# Substitutions in an antibody Fv against a DUF2795 protein

The target is a DUF2795 domain-containing protein from Streptosporangiales.

Target sequence: MAQASFIEVQKFLSGVDYPASKEQLVQHAKSKGADKQAMEALEALPDQEYDGPNKVSQAVAKSS

Starting Fv, numbered sequentially along each chain: VH: QVQLVQSGAEVKKPGSSVKVSCKASGGLDDDFNYSWVRQAPGQGLEYLGWIQPFYGETKYNEKFKGRVTITADKSTSTAYMELSSLRSEDTAVYYCARGGDTPSTGGHFHYWGQGTMVTVSS VL: DVVMTQSPLSLPVTLGQPASISCRSSQSFVDSNGNTYLYWFQQRPGQSPRRLIYKVSNLDSGVPDRFSGSGSGTDFTLKISRVEAEDVGVYYCMQRIQGNRTFGQGTKLEIK

Modelled complex:
Amino acid sequence: MAQASFIEVQKFLSGVDYPASKEQLVQHAKSKGADKQAMEALEALPDQEYDGPNKVSQAVAKSS
Amino acid sequence: QVQLVQSGAEVKKPGSSVKVSCKASGGLDDDFNYSWVRQAPGQGLEYLGWIQPFYGETKYNEKFKGRVTITADKSTSTAYMELSSLRSEDTAVYYCARGGDTPSTGGHFHYWGQGTMVTVSS
Amino acid sequence: DVVMTQSPLSLPVTLGQPASISCRSSQSFVDSNGNTYLYWFQQRPGQSPRRLIYKVSNLDSGVPDRFSGSGSGTDFTLKISRVEAEDVGVYYCMQRIQGNRTFGQGTKLEIK
């Protein structure tokens, strides 16, 4: 769970149309071929809307 | 407060290209998409595309794909929109825009540039 | 492929009277959190557009409370409870669906 880094998660979120919901982030990362650890980090996020990449990184860090 | 200041009006010939700039006060914010919209005289608003400065990636309205290029230069805090192969129907005011500052504003097109008139005439 | 259809396209209104603008989408979209990304904009003569309402019904900061938005599915409405002279302009709805943004044709509000 806490092993996914900000950098690893972000490489699967290129092209997201922010603001984006948790579900939109998960679906986007899945379509980009995100590995199990990145997907688990995203699925553990609070169920809310995210303004941009830095907000997602902050939320991933808090969830770890 | 964010200010988006655009380049000045341009007169272009058909078949040429135009590149409009949009400078963001305080810099391009990595947490926001910067979008482009145009408005032909007496007509409605038409979306062109956006760039995400964090990734440098773009997404375009399919109607303009192949003719529009959106770029960003963080060192000068400026986004650009270039439209090629200009036609008379491309005569319009071109706007840049950015979303709001908080999650609760939840959206797009909160801050707008002042617009750039591009006239395409022979 | 989304089409946003506004009606009426021209809306002459007597000062102090209510106004209502309809926006119909050819598709509907609601995300997992119940959000529909439908927006309303006002463009006063000679000005850039100004966002009034985000996500169907939420009033933007600084927008008078005589403006309200409502709707669901494919049918959305902007209402002005009492039109004032400063409300003259063109009003646009816009929906974000699948990464695209589609504007309605606009409704020109005039004082008659």

All structures and outcomes here are computed predictions, untested by experiment.

## VL R96F/G99K

Q: VL R96 forms a salt bridge with target D17 and hydrogen-bonds to the D17 and P19 backbones, while VL G99 grazes D17. Is my colleague right that R96F/G99K weakens binding?

A: Yes, predicted binding is weaker, so the starting design remains the parent. F96 only rests against target D17, and K99 finds no lasting partner. Losing arginine's charge and hydrogen bonds is a likely cause, though K99 may contribute.

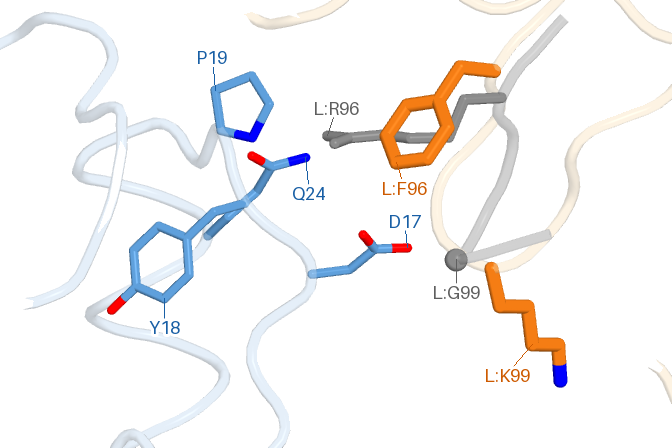
VL R96F/G99K near target D17 and P19, with old side chains gray, new ones orange and target residues blue. Each close-up shows one of several predicted models, with close polar atoms joined by dashes; the text follows the consensus of the predictions, so the two can differ.

## VH Y55T / VL S32K

Q: VH Y55 hydrogen-bonds to target Q10 and lies against L13, S14 and P53. VL S32 hydrogen-bonds to target E23. I can only afford improvements: does Y55T/S32K qualify?

A: It doesn't; predicted binding goes down. T55 keeps only target P53, and K32 just brushes target Q27. Threonine may be too short to span tyrosine's patch, but this candidate cannot separate the two substitutions.

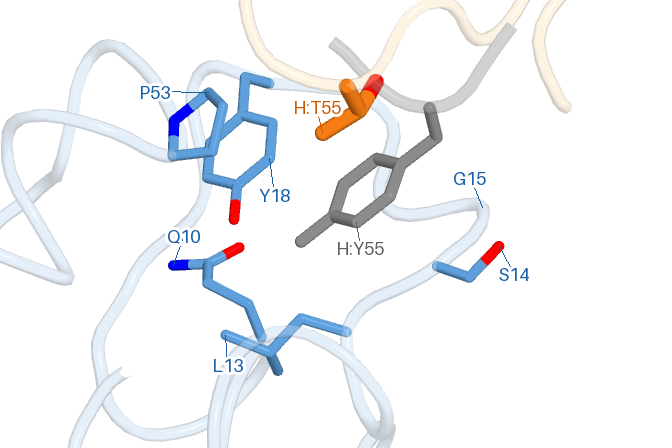
VH Y55T near target Q10, L13, S14 and P53.

## VL S32A

Q: The hydroxyl of VL S32 is its only polar side-chain group, and the residue hydrogen-bonds to target E23. Does S32A affect binding?

A: It doesn't appear to in the model, and the parent stays. Alanine still touches target E23 without the hydrogen bond, which suggests that the bond adds little.

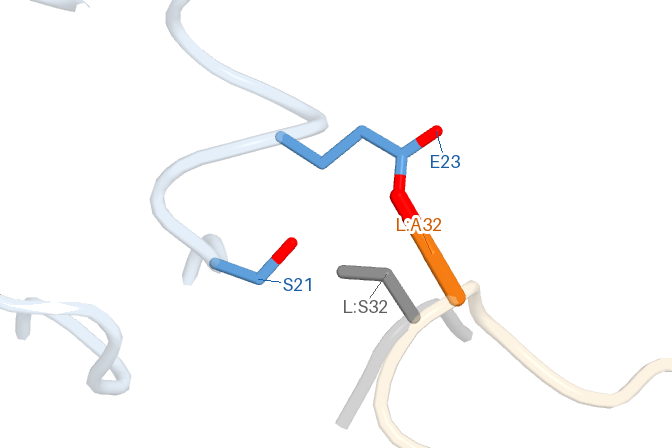
VL S32A near target S21 and E23.

## VL S32L

Q: Is complex formation favoured or disfavoured by VL S32L, which replaces the same serine beside target E23 with a larger, nonpolar residue?

A: Neither; predicted binding is about the same, and serine stays. L32 leaves target E23 and skims Q27, while VL D31 and N33 gain hydrogen bonds to target Q24 and S21, respectively. This loop seems able to trade one contact for another.

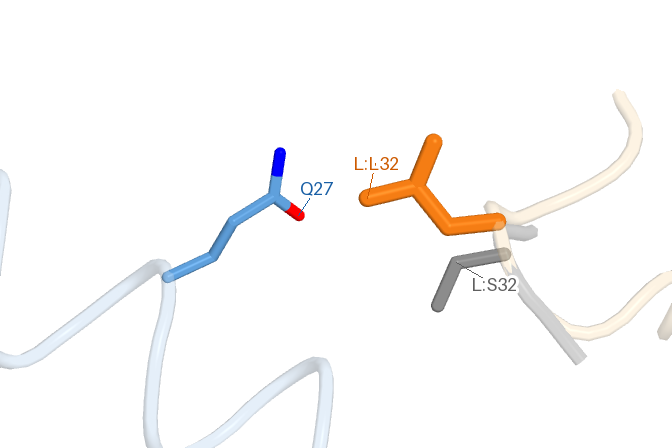
VL S32L near target Q27, with the old binder laid onto the new pose.

## VH E57D

Q: VH E57 hydrogen-bonds to target S14 and the G15 backbone. Could you please say whether E57D is favourable?

A: Yes, it is predicted to be, and this candidate becomes the parent. D57 loses the hydrogen bond to target S14, keeps the one to G15 and sits against both residues. The shorter side chain may fit this loop more snugly while carrying the same charge.

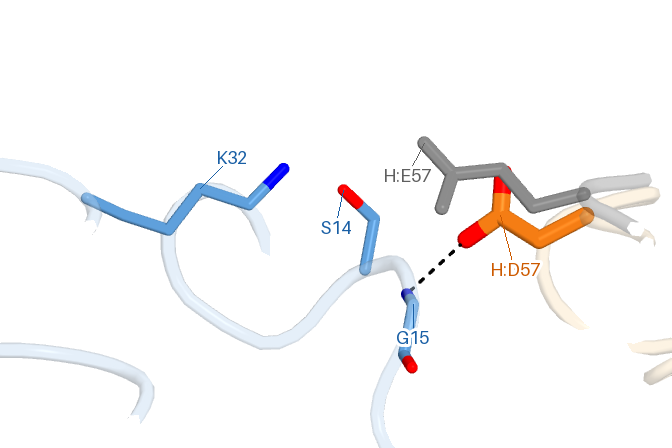
VH E57D near target S14 and G15.

## VH F32K/F54L

Q: VH F32 has no stable contact, and VH F54 leans on target Q10 and P53. My colleague expects F32K/F54L to bind more poorly than the parent. Is that so?

A: No, it is predicted to bind more strongly, and both substitutions carry forward. K32 forms a salt bridge with target D51, and L54 meets target P53 and N54, although VH Y55 loses some contacts. The new charge pair plausibly helps, but neither substitution is tested alone.

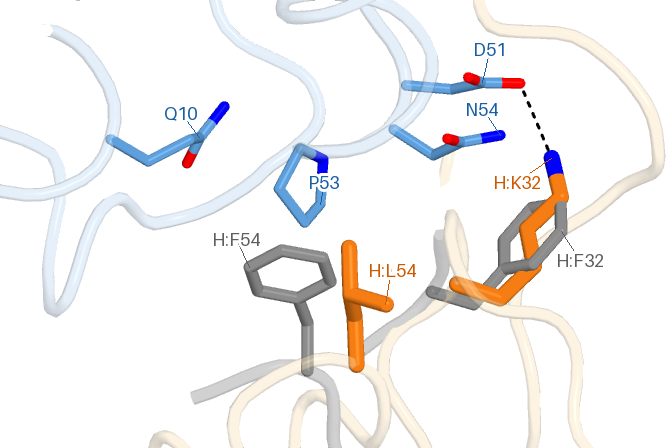
VH F32K/F54L near target Q10, D51, P53 and N54.

## VH W50L

Q: VH W50 lies against target D17. If my budget covers only better binders, does W50L qualify?

A: It doesn't; computed binding is flat, so tryptophan stays. L50 makes no lasting contact, but VH K59 now reaches target G15 and D17, and VH Q52 shifts from target P53 to Y18. These neighbours may compensate for the missing ring.

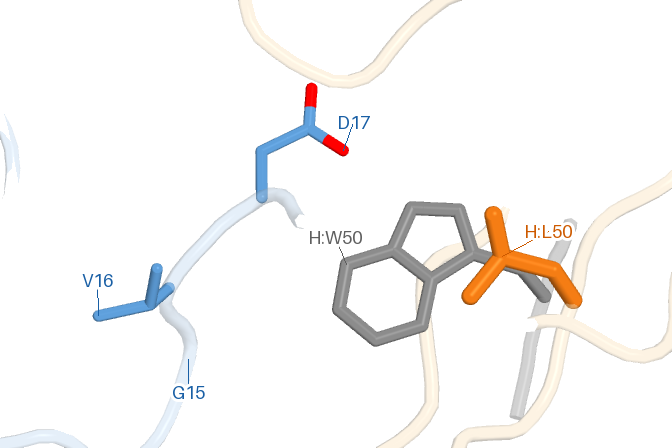
VH W50L near target G15, V16 and D17.

## VL S32N/R96H

Q: In this parent, VL S32 hardly reaches target E23, while VL R96 still holds target D17 and the P19 backbone. Does S32N/R96H affect binding?

A: It seems to: modelled binding weakens, and the pair is dropped. N32 has no steady partner. H96 hydrogen-bonds to target D17 but loses the salt bridge and backbone bonds. Since VL position 32 tolerates alanine and leucine, the shorter, mostly neutral histidine is the likelier cause.

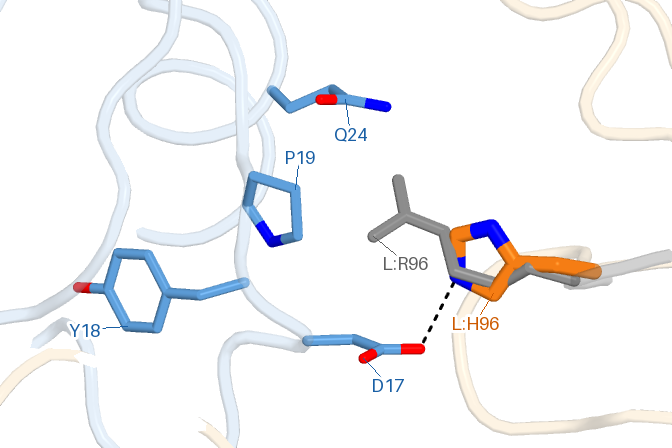
VL R96H near target D17, Y18 and P19.

## VH D31R

Q: VH D31 hydrogen-bonds to the backbones of target N54 and K55 and forms a salt bridge with K55, but also sits near the like-charged target D51. Does D31R favour or disfavour the complex?

A: It is strongly disfavoured in the prediction, so aspartate stays. The model finds no reliable pose, leaving the new contacts unknown. Aspartate probably suits the backbone amides at the start of this target helix, whereas arginine cannot accept their hydrogen bonds and could repel K55.

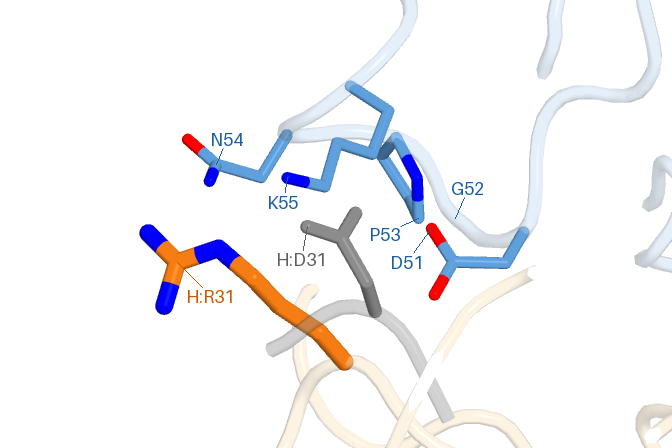
VH D31R near target D51, N54 and K55.

## VH Y55R

Q: VH Y55 now rests on target Q10 and P53 without hydrogen bonds. May I ask whether Y55R is a favourable change?

A: Yes, predicted binding improves, making this the new parent. R55 hydrogen-bonds to both the side chain and backbone of target Q10 and lies along S14 and P53. A long hydrogen-bond donor seems to suit this patch, consistent with threonine's poorer reach.

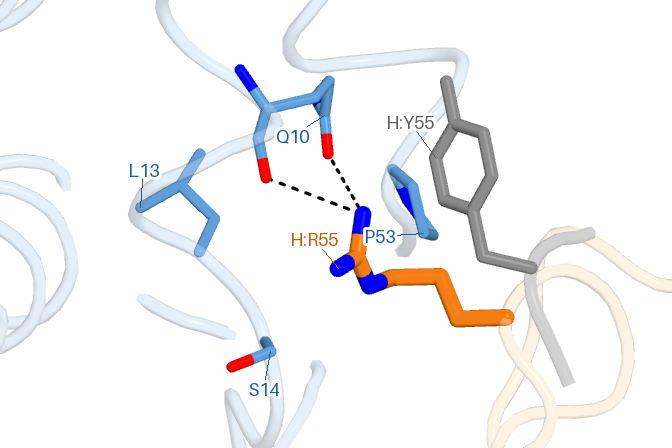
VH Y55R near target Q10, S14 and P53.

## VH L54R

Q: VH L54 sits against target P53. Does L54R bind more poorly than the parent, as my colleague thinks?

A: Yes, predicted binding is far weaker, and leucine stays. R54 still touches target P53 and even adds a hydrogen bond to target N54, so the contacts don't explain the loss. One possibility is that a charge beside VH R55 is costly where nonpolar leucine or phenylalanine fits.

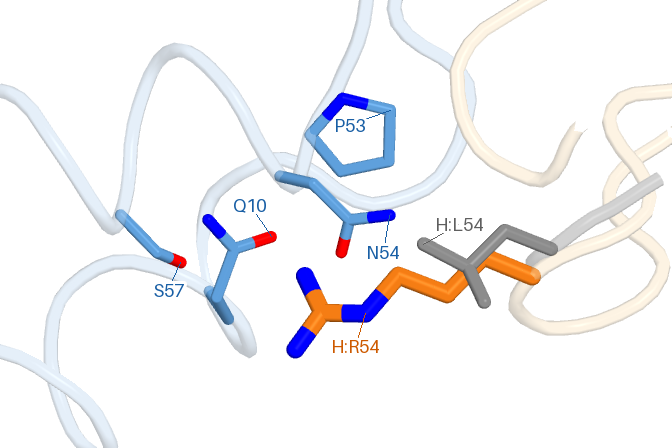
VH L54R near target Q10, P53 and N54.

## VL G99H

Q: VL G99 makes only glancing contact with target D17. I can fund only gains in binding: does G99H qualify?

A: It doesn't; expected binding falls, and glycine stays. H99 merely brushes target G15 and D17, which offers no clear explanation. The loop may need glycine's small size or flexibility, an idea that also fits the earlier candidate containing G99K.

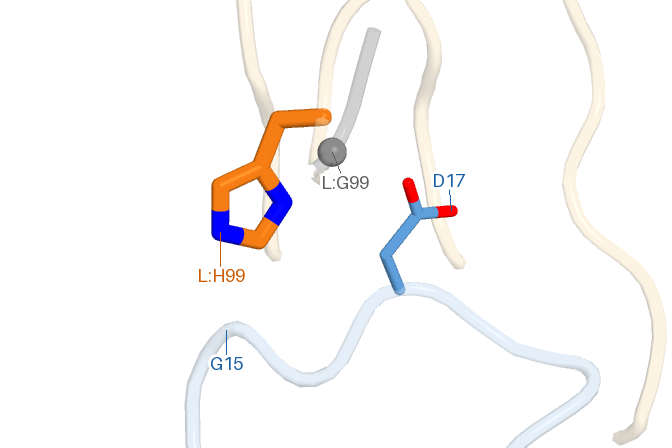
VL G99H near target G15 and D17.

## VH N33V/W50R

Q: VH N33 hydrogen-bonds to the backbone of target Y18. VH W50 now covers target G15, V16 and D17 and hydrogen-bonds to D17. Does N33V/W50R affect binding?

A: It seems to: predicted binding weakens sharply, and the parent stays. V33 touches target Y18 without the hydrogen bond, and R50 trades the ring's contacts for a salt bridge with target D17. Because W50L was tolerated in an earlier parent, losing the ring may not be the whole cause. Losing asparagine's bond, or crowding another arginine around D17 with VL R96 and R101, could matter more.

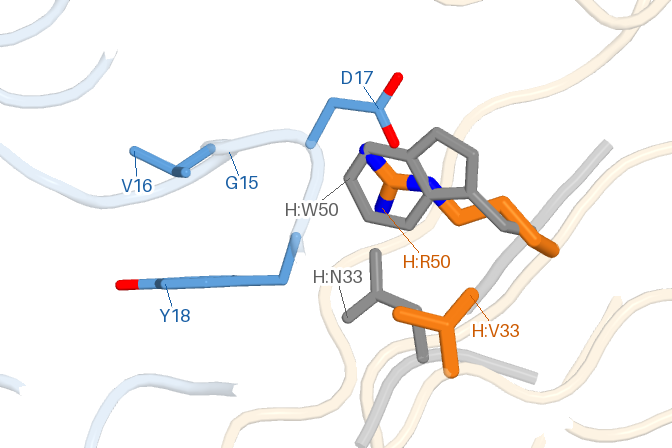
VH N33V/W50R near target G15, V16, D17 and Y18.

## VH G100N

Q: VH G100 scarcely touches target D51. Is complex formation favoured or disfavoured by G100N?

A: Disfavoured, according to the model, so glycine is kept. N100 makes no stable contact, although VH N33 gains a hydrogen bond to target D17. The contacts leave the decline unexplained; a side chain here may disturb the shape of CDR-H3.

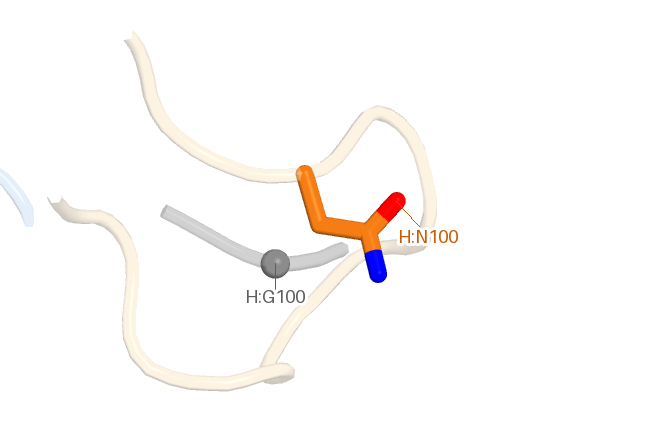
VH G100N, with no target residue close enough to be drawn.

## VH K32F/H108D

Q: VH K32 now rests against target D51, and VH H108 against target P19. Sorry to trouble you, but is K32F/H108D favourable?

A: No, it is predicted to be very unfavourable, and neither substitution is kept. F32 still touches target D51, but D108 loses target P19. Together they remove a positive charge and add a negative one facing an acidic surface, which may explain the drop, though their shares are unknown.

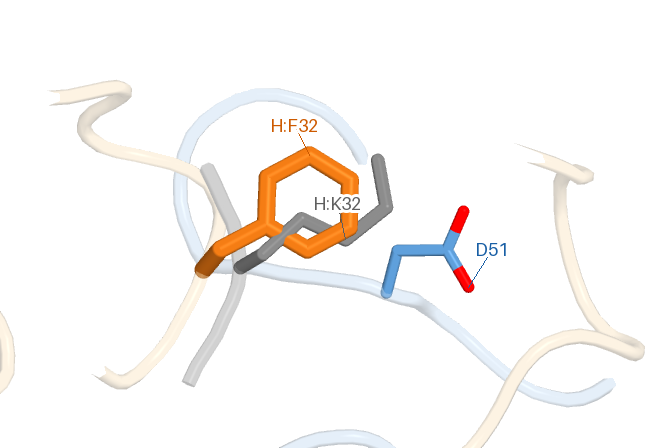
VH K32F near target D51.

## VH F32K/F54L/Y55R/E57D

The best design overall carries these four VH substitutions and an unchanged VL. It is predicted to bind far better than the starting Fv, with a confidently modelled interface.

Final sequence: VH: QVQLVQSGAEVKKPGSSVKVSCKASGGLDDDKNYSWVRQAPGQGLEYLGWIQPLRGDTKYNEKFKGRVTITADKSTSTAYMELSSLRSEDTAVYYCARGGDTPSTGGHFHYWGQGTMVTVSS VL: DVVMTQSPLSLPVTLGQPASISCRSSQSFVDSNGNTYLYWFQQRPGQSPRRLIYKVSNLDSGVPDRFSGSGSGTDFTLKISRVEAEDVGVYYCMQRIQGNRTFGQGTKLEIK

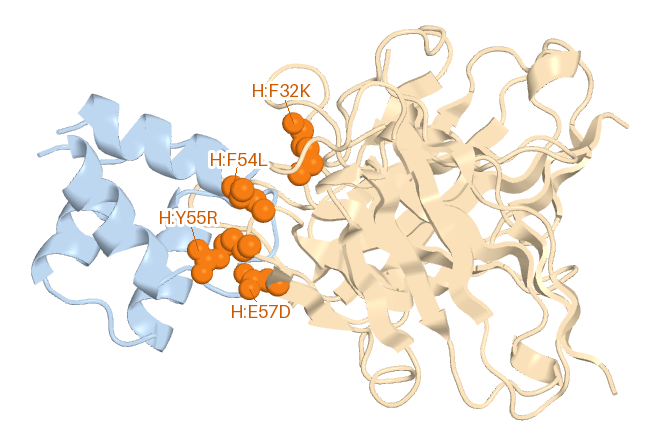
The whole final complex, with the target pale blue, the binder pale orange and side chains that differ from the start as orange spheres.

## What the target wants from a binder

The predictions favour well-placed positive charges facing the target's acidic loops: VL R96 and R101 at D17, VL K55 at E49, and VH K32 near D51. They also favour hydrogen bonds to the target backbone, from VH D31 at N54 and K55, VH N33 at Y18, and VL R96 at D17 and P19.

In CDR-H2, the preferred set is a nonpolar residue at VH 54 against target P53, a long donor at VH 55 reaching target Q10, and a short acid at VH 57 beside target G15. VL 32 tolerates alanine or leucine, and VH 50 tolerates leucine, without predicted gain.

The predictions argue against arginine at VH 31 or 54, despite the target's acidity, and against replacing VL G99 or VH G100. On the less certain evidence of paired substitutions, they also favour keeping VL R96 and VH K32, N33 and H108, and avoiding arginine at VH 50.